The starting design is a 66-residue helical minibinder against a bacterial ThiS family protein.

Target sequence: MKIILELFGASRDFSDKNILEFNLKSQITIKDFKGVLLNFIDETFNGNENFKKIINSSAFCSEDNEIISDNYKITKDQKIGIIPPIGGG

Starting binder: MYGESKDELVKLASNFLKYVESEHGPMEELERAFQKFLRDIERFPNEPGDVFDNFIADLDRVLRAQ

Folding the sequences together gives this model.
């Protein structure tokens, strides 16, 4: 199952391109997909803590441009957007 | 290969504003940032992704000023 992750704002630092591609072996939730992204940061950016904070605090959107929750199930090839966190603590 | 139309980003920005207002309460400053986005997306039609990123940054600036 192929997921295209579209990168917005500060998350554009994750790639030279505006997207990343992930191949998933099973259907997973957005919560679990964040784990896939954290592993990507570990492998590609030596566990950069600012990038991990971005992933954990971001909103995600569906290919229909609706904001989706951690419980949203990724069940097919699709595009998902990541929108970096806003509002400083 | 080409994400995005203007119309898609307007829909996303509108939905994201609603999400932000559900988390932080409605604020005139957030609404003004969205109105600026709507003007900018028409003014800079070749750079809609950059306009959207500026909108996200404007929302962040408003909320950090709380």
């Amino acid at each position: 199952m192929k997921i295209i992750l579209e990168l917005f704002g500060a998350s554009r630092d994750f790639s030279d391109k505006n997207i990343l591609e992930f191949n998933l072996k099973s259907q997973i939730t957005i919560k679990d997909f964040k784990g896939v992204l954290l592993n990507f940061i570990d492998e590609t950016f030596n566990g950069n803590e600012n990038f991990k904070k971005i992933i954990n605090s971001s909103a995600f959107c569906s290919e229909d441009n609706e904001i989706i929750s951690d419980n949203y199930k990724i069940t097919k090839d699709q595009k998902i957007g990541i929108i970096p966190p806003i509002g400083g603590g | 290969m080409y994400g995005e139309s203007k119309d898609e980003l307007v829909k996303l920005a509108s939905n994201f504003l609603k999400y932000v207002e559900s988390e932080h309460g409605p604020m005139e400053e957030l609404e003004r940032a969205f109105q600026k986005f709507l003007r900018d997306i028409e003014r800079f039609p070749n750079e809609p992704g950059d306009v959207f990123d500026n909108f996200i940054a404007d929302l962040d600036r408003v909320l950090r000023a709380q």

The binder sits on the target through helices 1 and 3. From helix 1, L12, F16 and Y19 cover a largely hydrophobic surface that includes target F8, A59, C61, I67, I83 and I86. Helix 3 runs from target R12 across to target I86 and G87. All structures and outcomes here reflect a computational model's picture of the interface, not laboratory measurements. Each step is compared with the best design so far, called the parent. Target residues are always marked as such, and all others belong to the binder.

## Step 1: K11R and F52L

K11 in helix 1 hydrogen bonds to the backbone of target D64 and rests against target N65, while F52 in helix 3 contacts target F8. With both replaced, predicted affinity is much lower, and the binder cannot be placed reliably. Losing an aromatic contact could be responsible, but the effects of the substitutions cannot be separated.

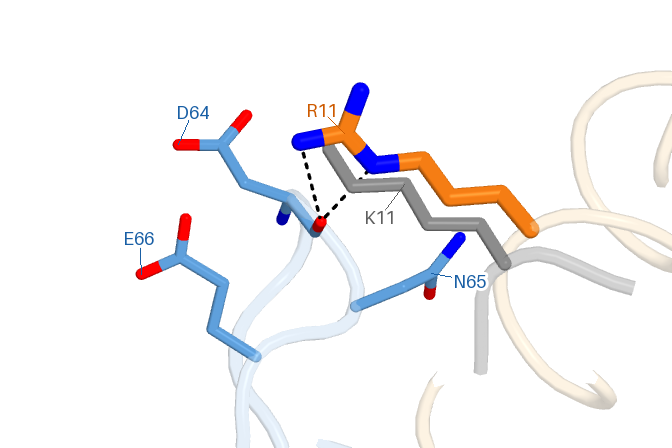
K11R beside target D64, N65 and E66, with the old side chain in gray, the new one in orange and target residues in blue. The close-ups each come from a single predicted structure, whose polar contacts are dashed; the discussion ignores those that don't recur across predictions.

## Step 2: D53Y and D60Y

Both aspartates lie in helix 3. D53 forms a salt bridge with target R12 and hydrogen bonds to the backbone of target G9; D60 touches target I86 and bonds to the backbone of target G87. Predicted binding is far weaker, with no dependable pose. Bulky, neutral tyrosines probably cannot reproduce the interactions of compact carboxylates.

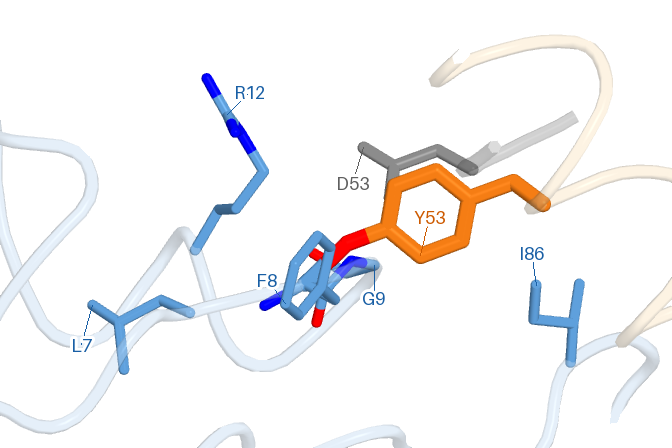
D53Y with target L7, F8, G9, R12 and I86.

## Step 3: D53I and I56V

Isoleucine replaces the partner of target R12 and G9, and I56, which lies against target I83, loses a carbon. Predicted affinity falls, and the binder's position becomes uncertain. Isoleucine's side chain can form neither a salt bridge nor a hydrogen bond, a plausible cause, though the smaller valine may contribute.

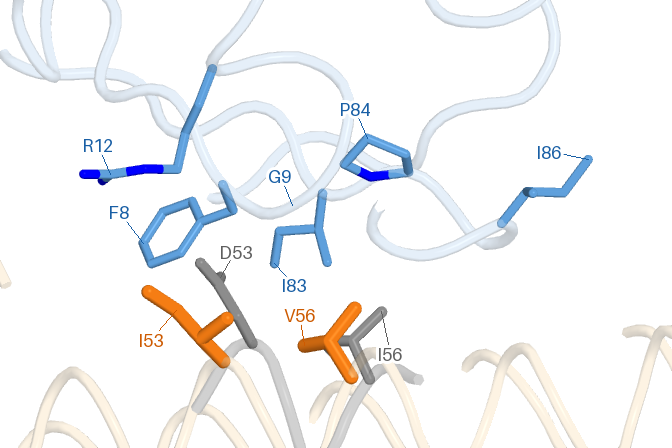
D53I and I56V among target F8, G9, R12, I83, P84 and I86.

## Step 4: E4K

E4, in the loop before helix 1, only grazes target E6 and K79. Reversing its charge makes predicted binding much stronger, and this variant becomes the parent. K4 forms a salt bridge with target E6, hydrogen bonds to target N65 and lies along target F8. The likely gain is that an acid near another acid becomes a complementary charge, carried on a hydrocarbon chain that can also cover an aromatic ring.

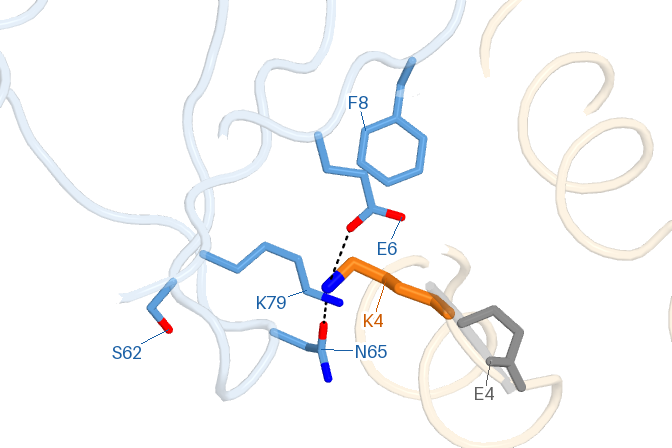
E4K near target E6, F8, S62, N65 and K79.

## Step 5: F16I

F16 reaches from helix 1 to target I67, I83 and I86. Predicted affinity falls sharply with isoleucine. Of those partners, I16 retains only target I83. Elsewhere, I56 picks up target I86, but D60 stops packing there and L12 loses target F8. The ring seems to span a patch too broad for a shorter, branched side chain.

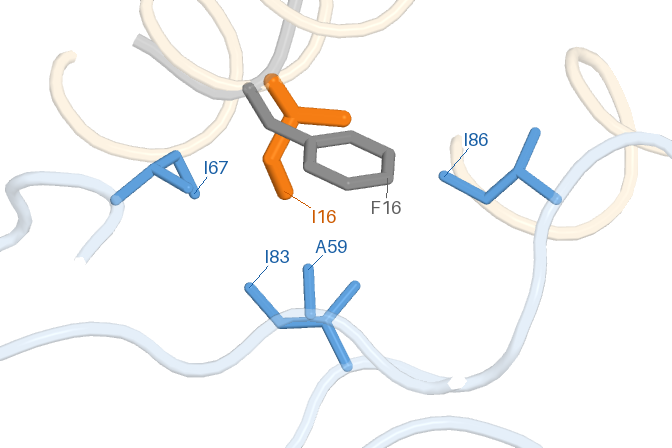
F16I facing target A59, I67, I83 and I86.

## Step 6: Y19M

One helical turn along, Y19 covers target A59 and I67. Methionine here is predicted to be deleterious. It keeps target A59 but gives up target I67, while L9 settles against target F8. A thin, flexible chain probably covers this surface less well than a flat ring.

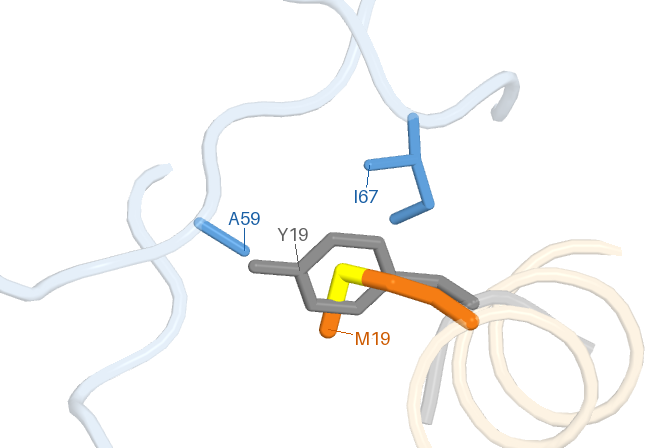
Y19M next to target A59 and I67.

## Step 7: L12N and D53E

L12 nestles among target F8, C61, N65 and I83, and D53 engages target G9 and R12. The double substitution has far lower predicted affinity and no reliable placement. Asparagine brings a polar amide into a mostly greasy site, while glutamate keeps the charge but extends its reach. Either could spoil the fit.

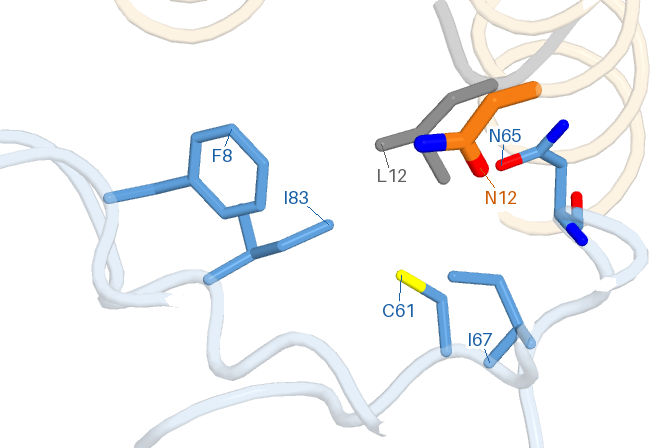
L12N amid target F8, C61, N65, I67 and I83.

## Step 8: G49E and I56W

In helix 3, G49 makes only glancing contact with target R12, and I56 leans on target I83. Predicted binding is much weaker for this pair, and the model settles on no clear complex. Tryptophan may be too large for the space, although this step alone cannot rule out the added charge.

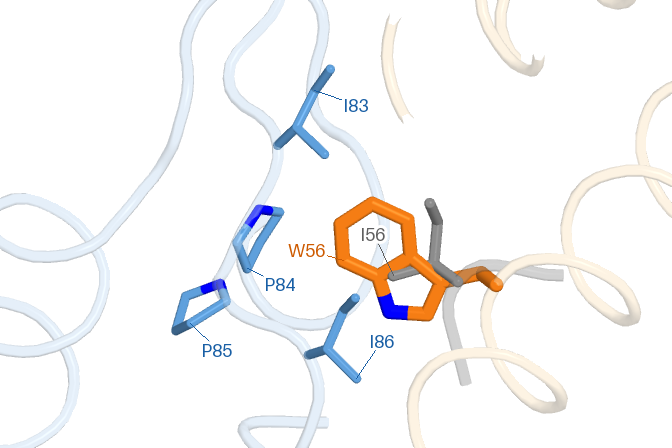
I56W alongside target I83, P84, P85 and I86.

## Step 9: E8L and F16R

E8 in helix 1 just brushes target N65, whereas F16 spans target I67, I83 and I86. Replacing both is predicted to be strongly deleterious. The pose is too uncertain to read contacts from. Burying arginine's charge among isoleucines would be costly, but E8L may share the blame.

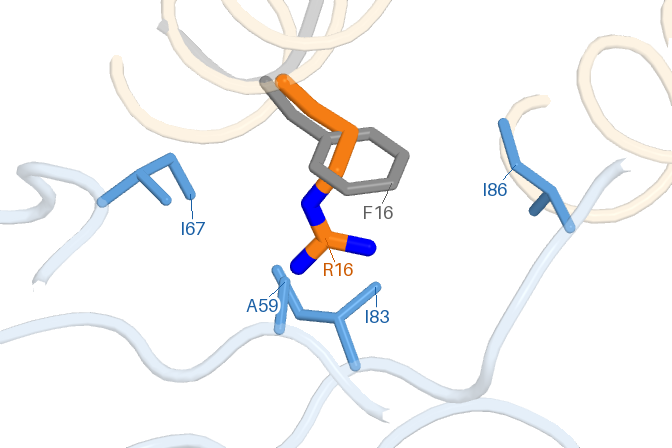
F16R, with the variant laid onto the parent's pose, near target A59, I67, I83 and I86.

## Step 10: Y2H and Y19W

Y2 in the N-terminal loop contacts target I19, and the binder's Y19 lies over target A59 and I67. Predicted affinity is lower than the parent's. H2 merely skims target K79, W19 keeps the tyrosine's partners, and F16 gains target A59. The cost could come from the lost loop contact or from accommodating the larger ring.

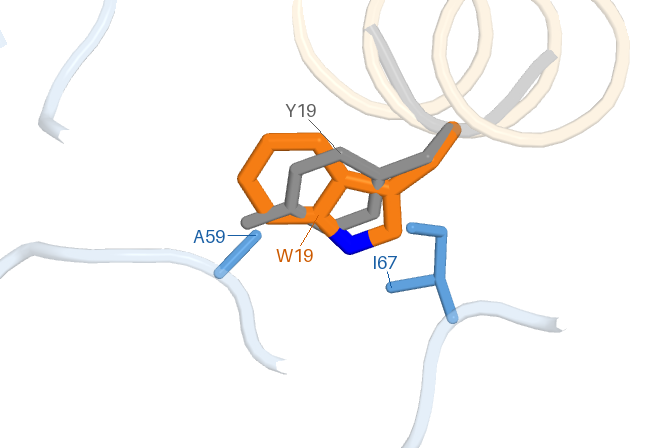
Y19W beside target A59 and I67.

## Step 11: L9I and D50R

In the parent, L9 in helix 1 lightly touches target F8, and D50 in helix 3 has similarly faint contact with target R12. Predicted affinity rises, so both substitutions are carried forward with E4K. I9 remains marginal, R50 finds no stable partner, and F52 now also reaches target I83. A small adjustment in packing may help, but the contacts do not clearly explain the gain or assign it to either substitution.

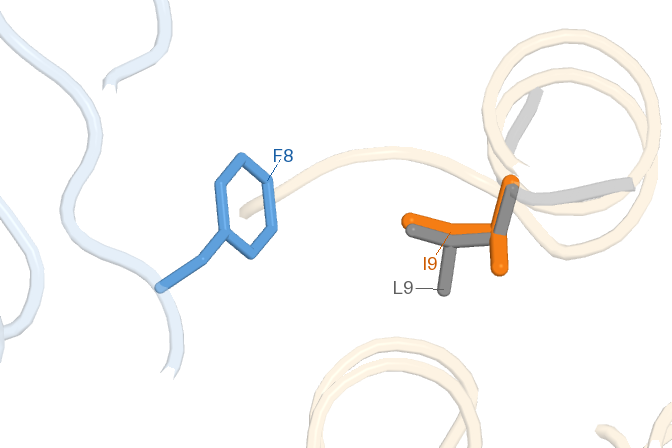
L9I near target F8.

## Step 12: K4F

K4 pairs with target E6, hydrogen bonds to target N65 and contacts target F8. With phenylalanine, predicted binding is weaker. The ring touches the same residues plus target C61, K79 and G81, and E8 gains packing against target N65 and a salt bridge to target K79. The broader contact apparently fails to repay the loss of lysine's polar interactions.

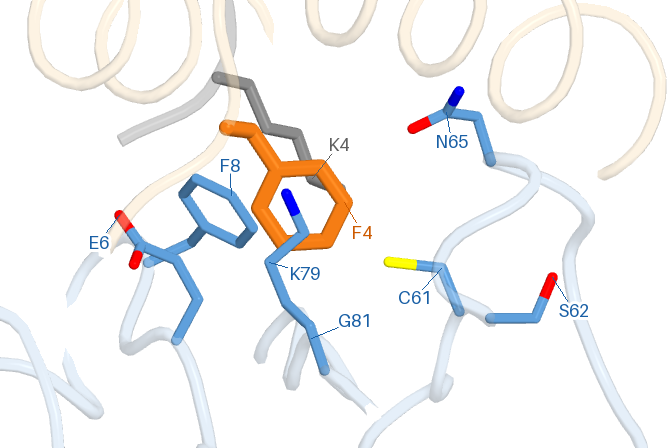
F4 replacing K4 among target E6, F8, C61, S62, N65, K79 and G81.

## Step 13: E8T

E8 has only a slight contact with target N65. Changing it to threonine gives much lower predicted affinity. T8 touches just as lightly, but K4 loses its packing against target E6, F8 and N65, while D60 and R64 gain contacts with target G88. Threonine is a poorer helix former than glutamate and may disturb the early part of helix 1 and the adjoining loop.

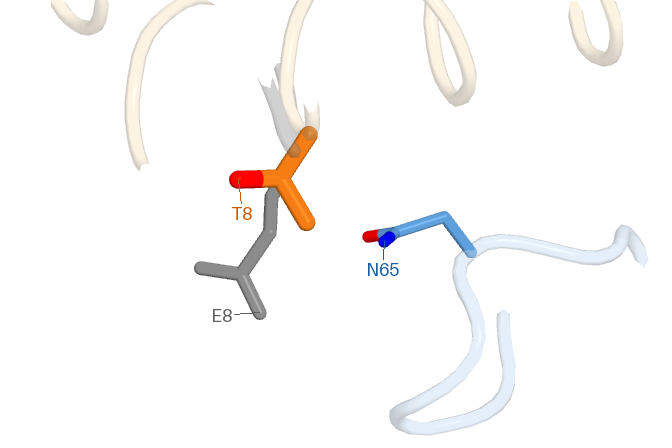
E8T next to target N65.

## Step 14: G49E

G49, at the fringe of target R12, now becomes glutamate on its own. The substitution is predicted to be about neutral, and the parent stays. E49 contacts target F8 but sits near the like charge of target E6, effects that may cancel; Y2 also gains target I4. This points to I56W as the main problem in step 8, although the parent differs.

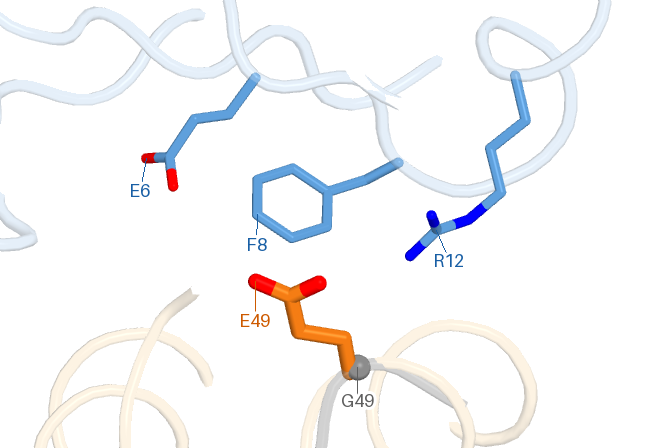
G49E with target E6, F8 and R12.

## Step 15: E29G and I56L

E29 in helix 2 has no lasting contact with the target, and I56 rests on target I83. Predicted affinity is essentially unchanged, and neither substitution is kept. G29 also stays clear, and L56 preserves the contact with target I83. Position 56 appears to accept another aliphatic side chain of the same size.

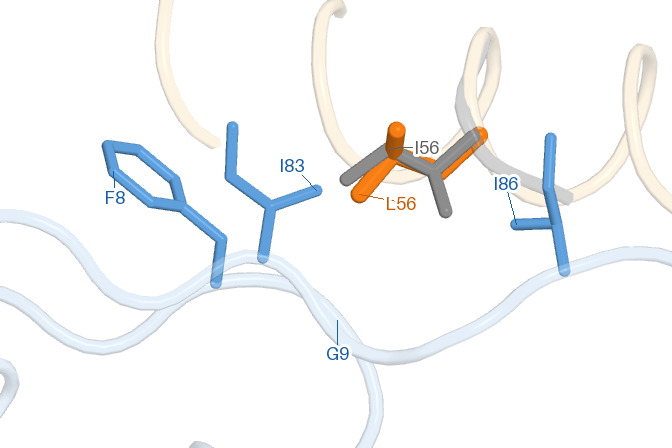
I56L near target F8, G9, I83 and I86.

## Step 16: F16V

Valine takes the place of the ring bridging target I67, I83 and I86. Predicted affinity falls. V16 scarcely reaches those residues and L12 loses target I83, despite new packing of D53 against target G9 and I56 against target I86. As with isoleucine, the patch is probably underfilled, though the contacts do not explain why isoleucine costs more relative to its own parent.

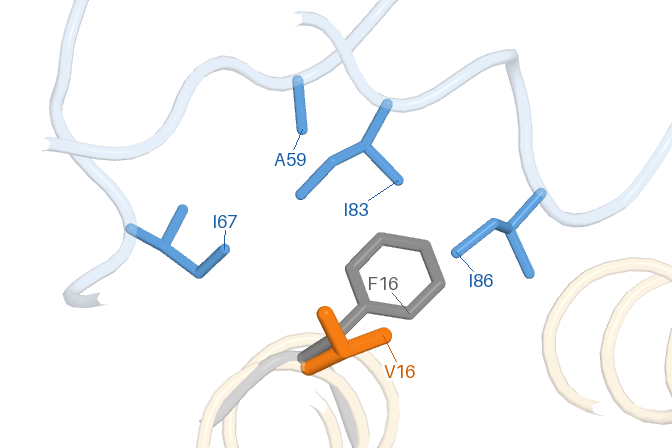
V16 replacing F16 opposite target A59, I67, I83 and I86.

## Step 17: D53K

D53 holds target R12 by a salt bridge and the backbone of target G9 by a hydrogen bond. Predicted binding is far weaker with lysine. K53 makes no consistent target contact, and K4 also loses its hold on target E6 and F8. A positive charge facing arginine likely turns attraction into repulsion, with effects that spread across the interface.

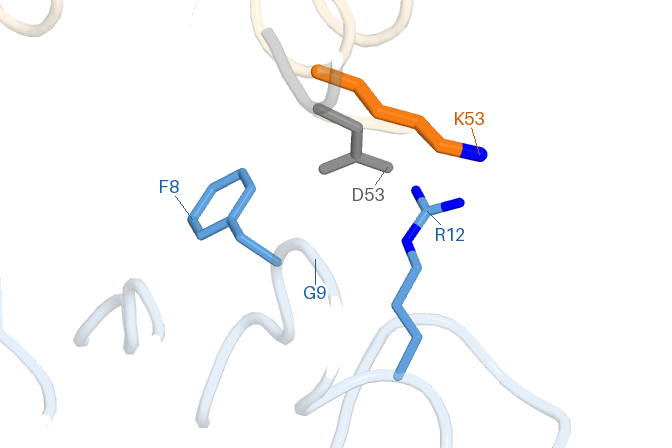
D53K beside target F8, G9 and R12.

## Step 18: E8Y and G49Y

E8 and G49 lie just within reach of target N65 and R12, respectively. With tyrosine at both, predicted affinity falls steeply. Each tyrosine hydrogen bonds to target E6, with Y8 against target N65 and K79, and Y49 against target E6 and F8. Meanwhile K4 loses its salt bridge and its packing with target E6 and F8, suggesting that one or both rings displace it.

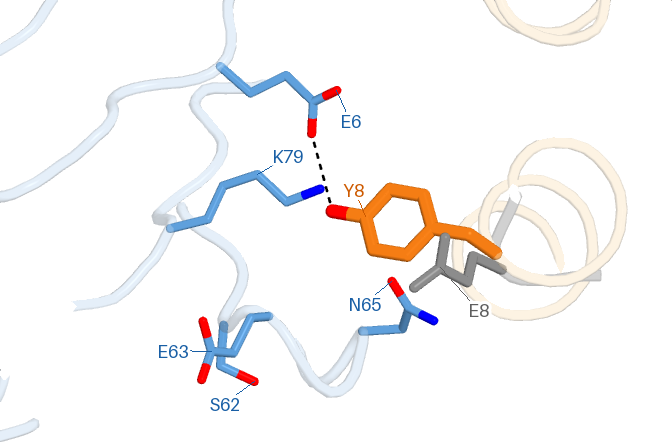
E8Y among target E6, S62, E63, N65 and K79.

## The best design and what the target wants

The best design comes from step 11 and carries E4K, L9I and D50R. Its modelled interface is confident, and its predicted affinity is much higher than the starting design's.

Final binder: MYGKSKDEIVKLASNFLKYVESEHGPMEELERAFQKFLRDIERFPNEPGRVFDNFIADLDRVLRAQ

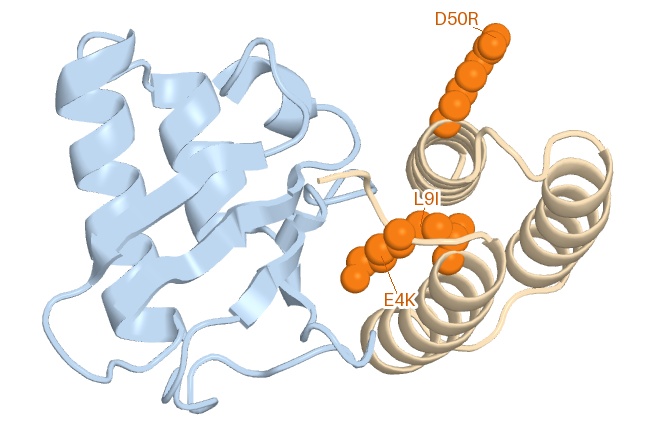
The final complex, with the target in pale blue, the binder in pale orange and the side chains changed from the start as orange spheres.

The predictions favor a hydrophobic center with well-matched charges beside it. In the center, they prefer phenylalanine at 16 across target I67, I83 and I86, and tyrosine at 19 over target A59 and I67. Leucine at 12, phenylalanine at 52 and isoleucine or leucine at 56 complete the cover of target F8 and I83, though these are tested only in paired substitutions. The favored charges are lysine at 4, facing target E6, and aspartate at 53, facing target R12 and the backbone of target G9. K11, N15 and D60 add hydrogen bonds to the backbone of target loops, and I9 and R50 are supported only as a pair.

The predictions argue against shrinking the side chain at 16, removing the acid at 53 and, less certainly, adding bulk at 56. They also favor keeping glutamate at 8, despite its slight direct contact, and avoiding nearby substitutions that gain new contacts at the expense of those made by K4.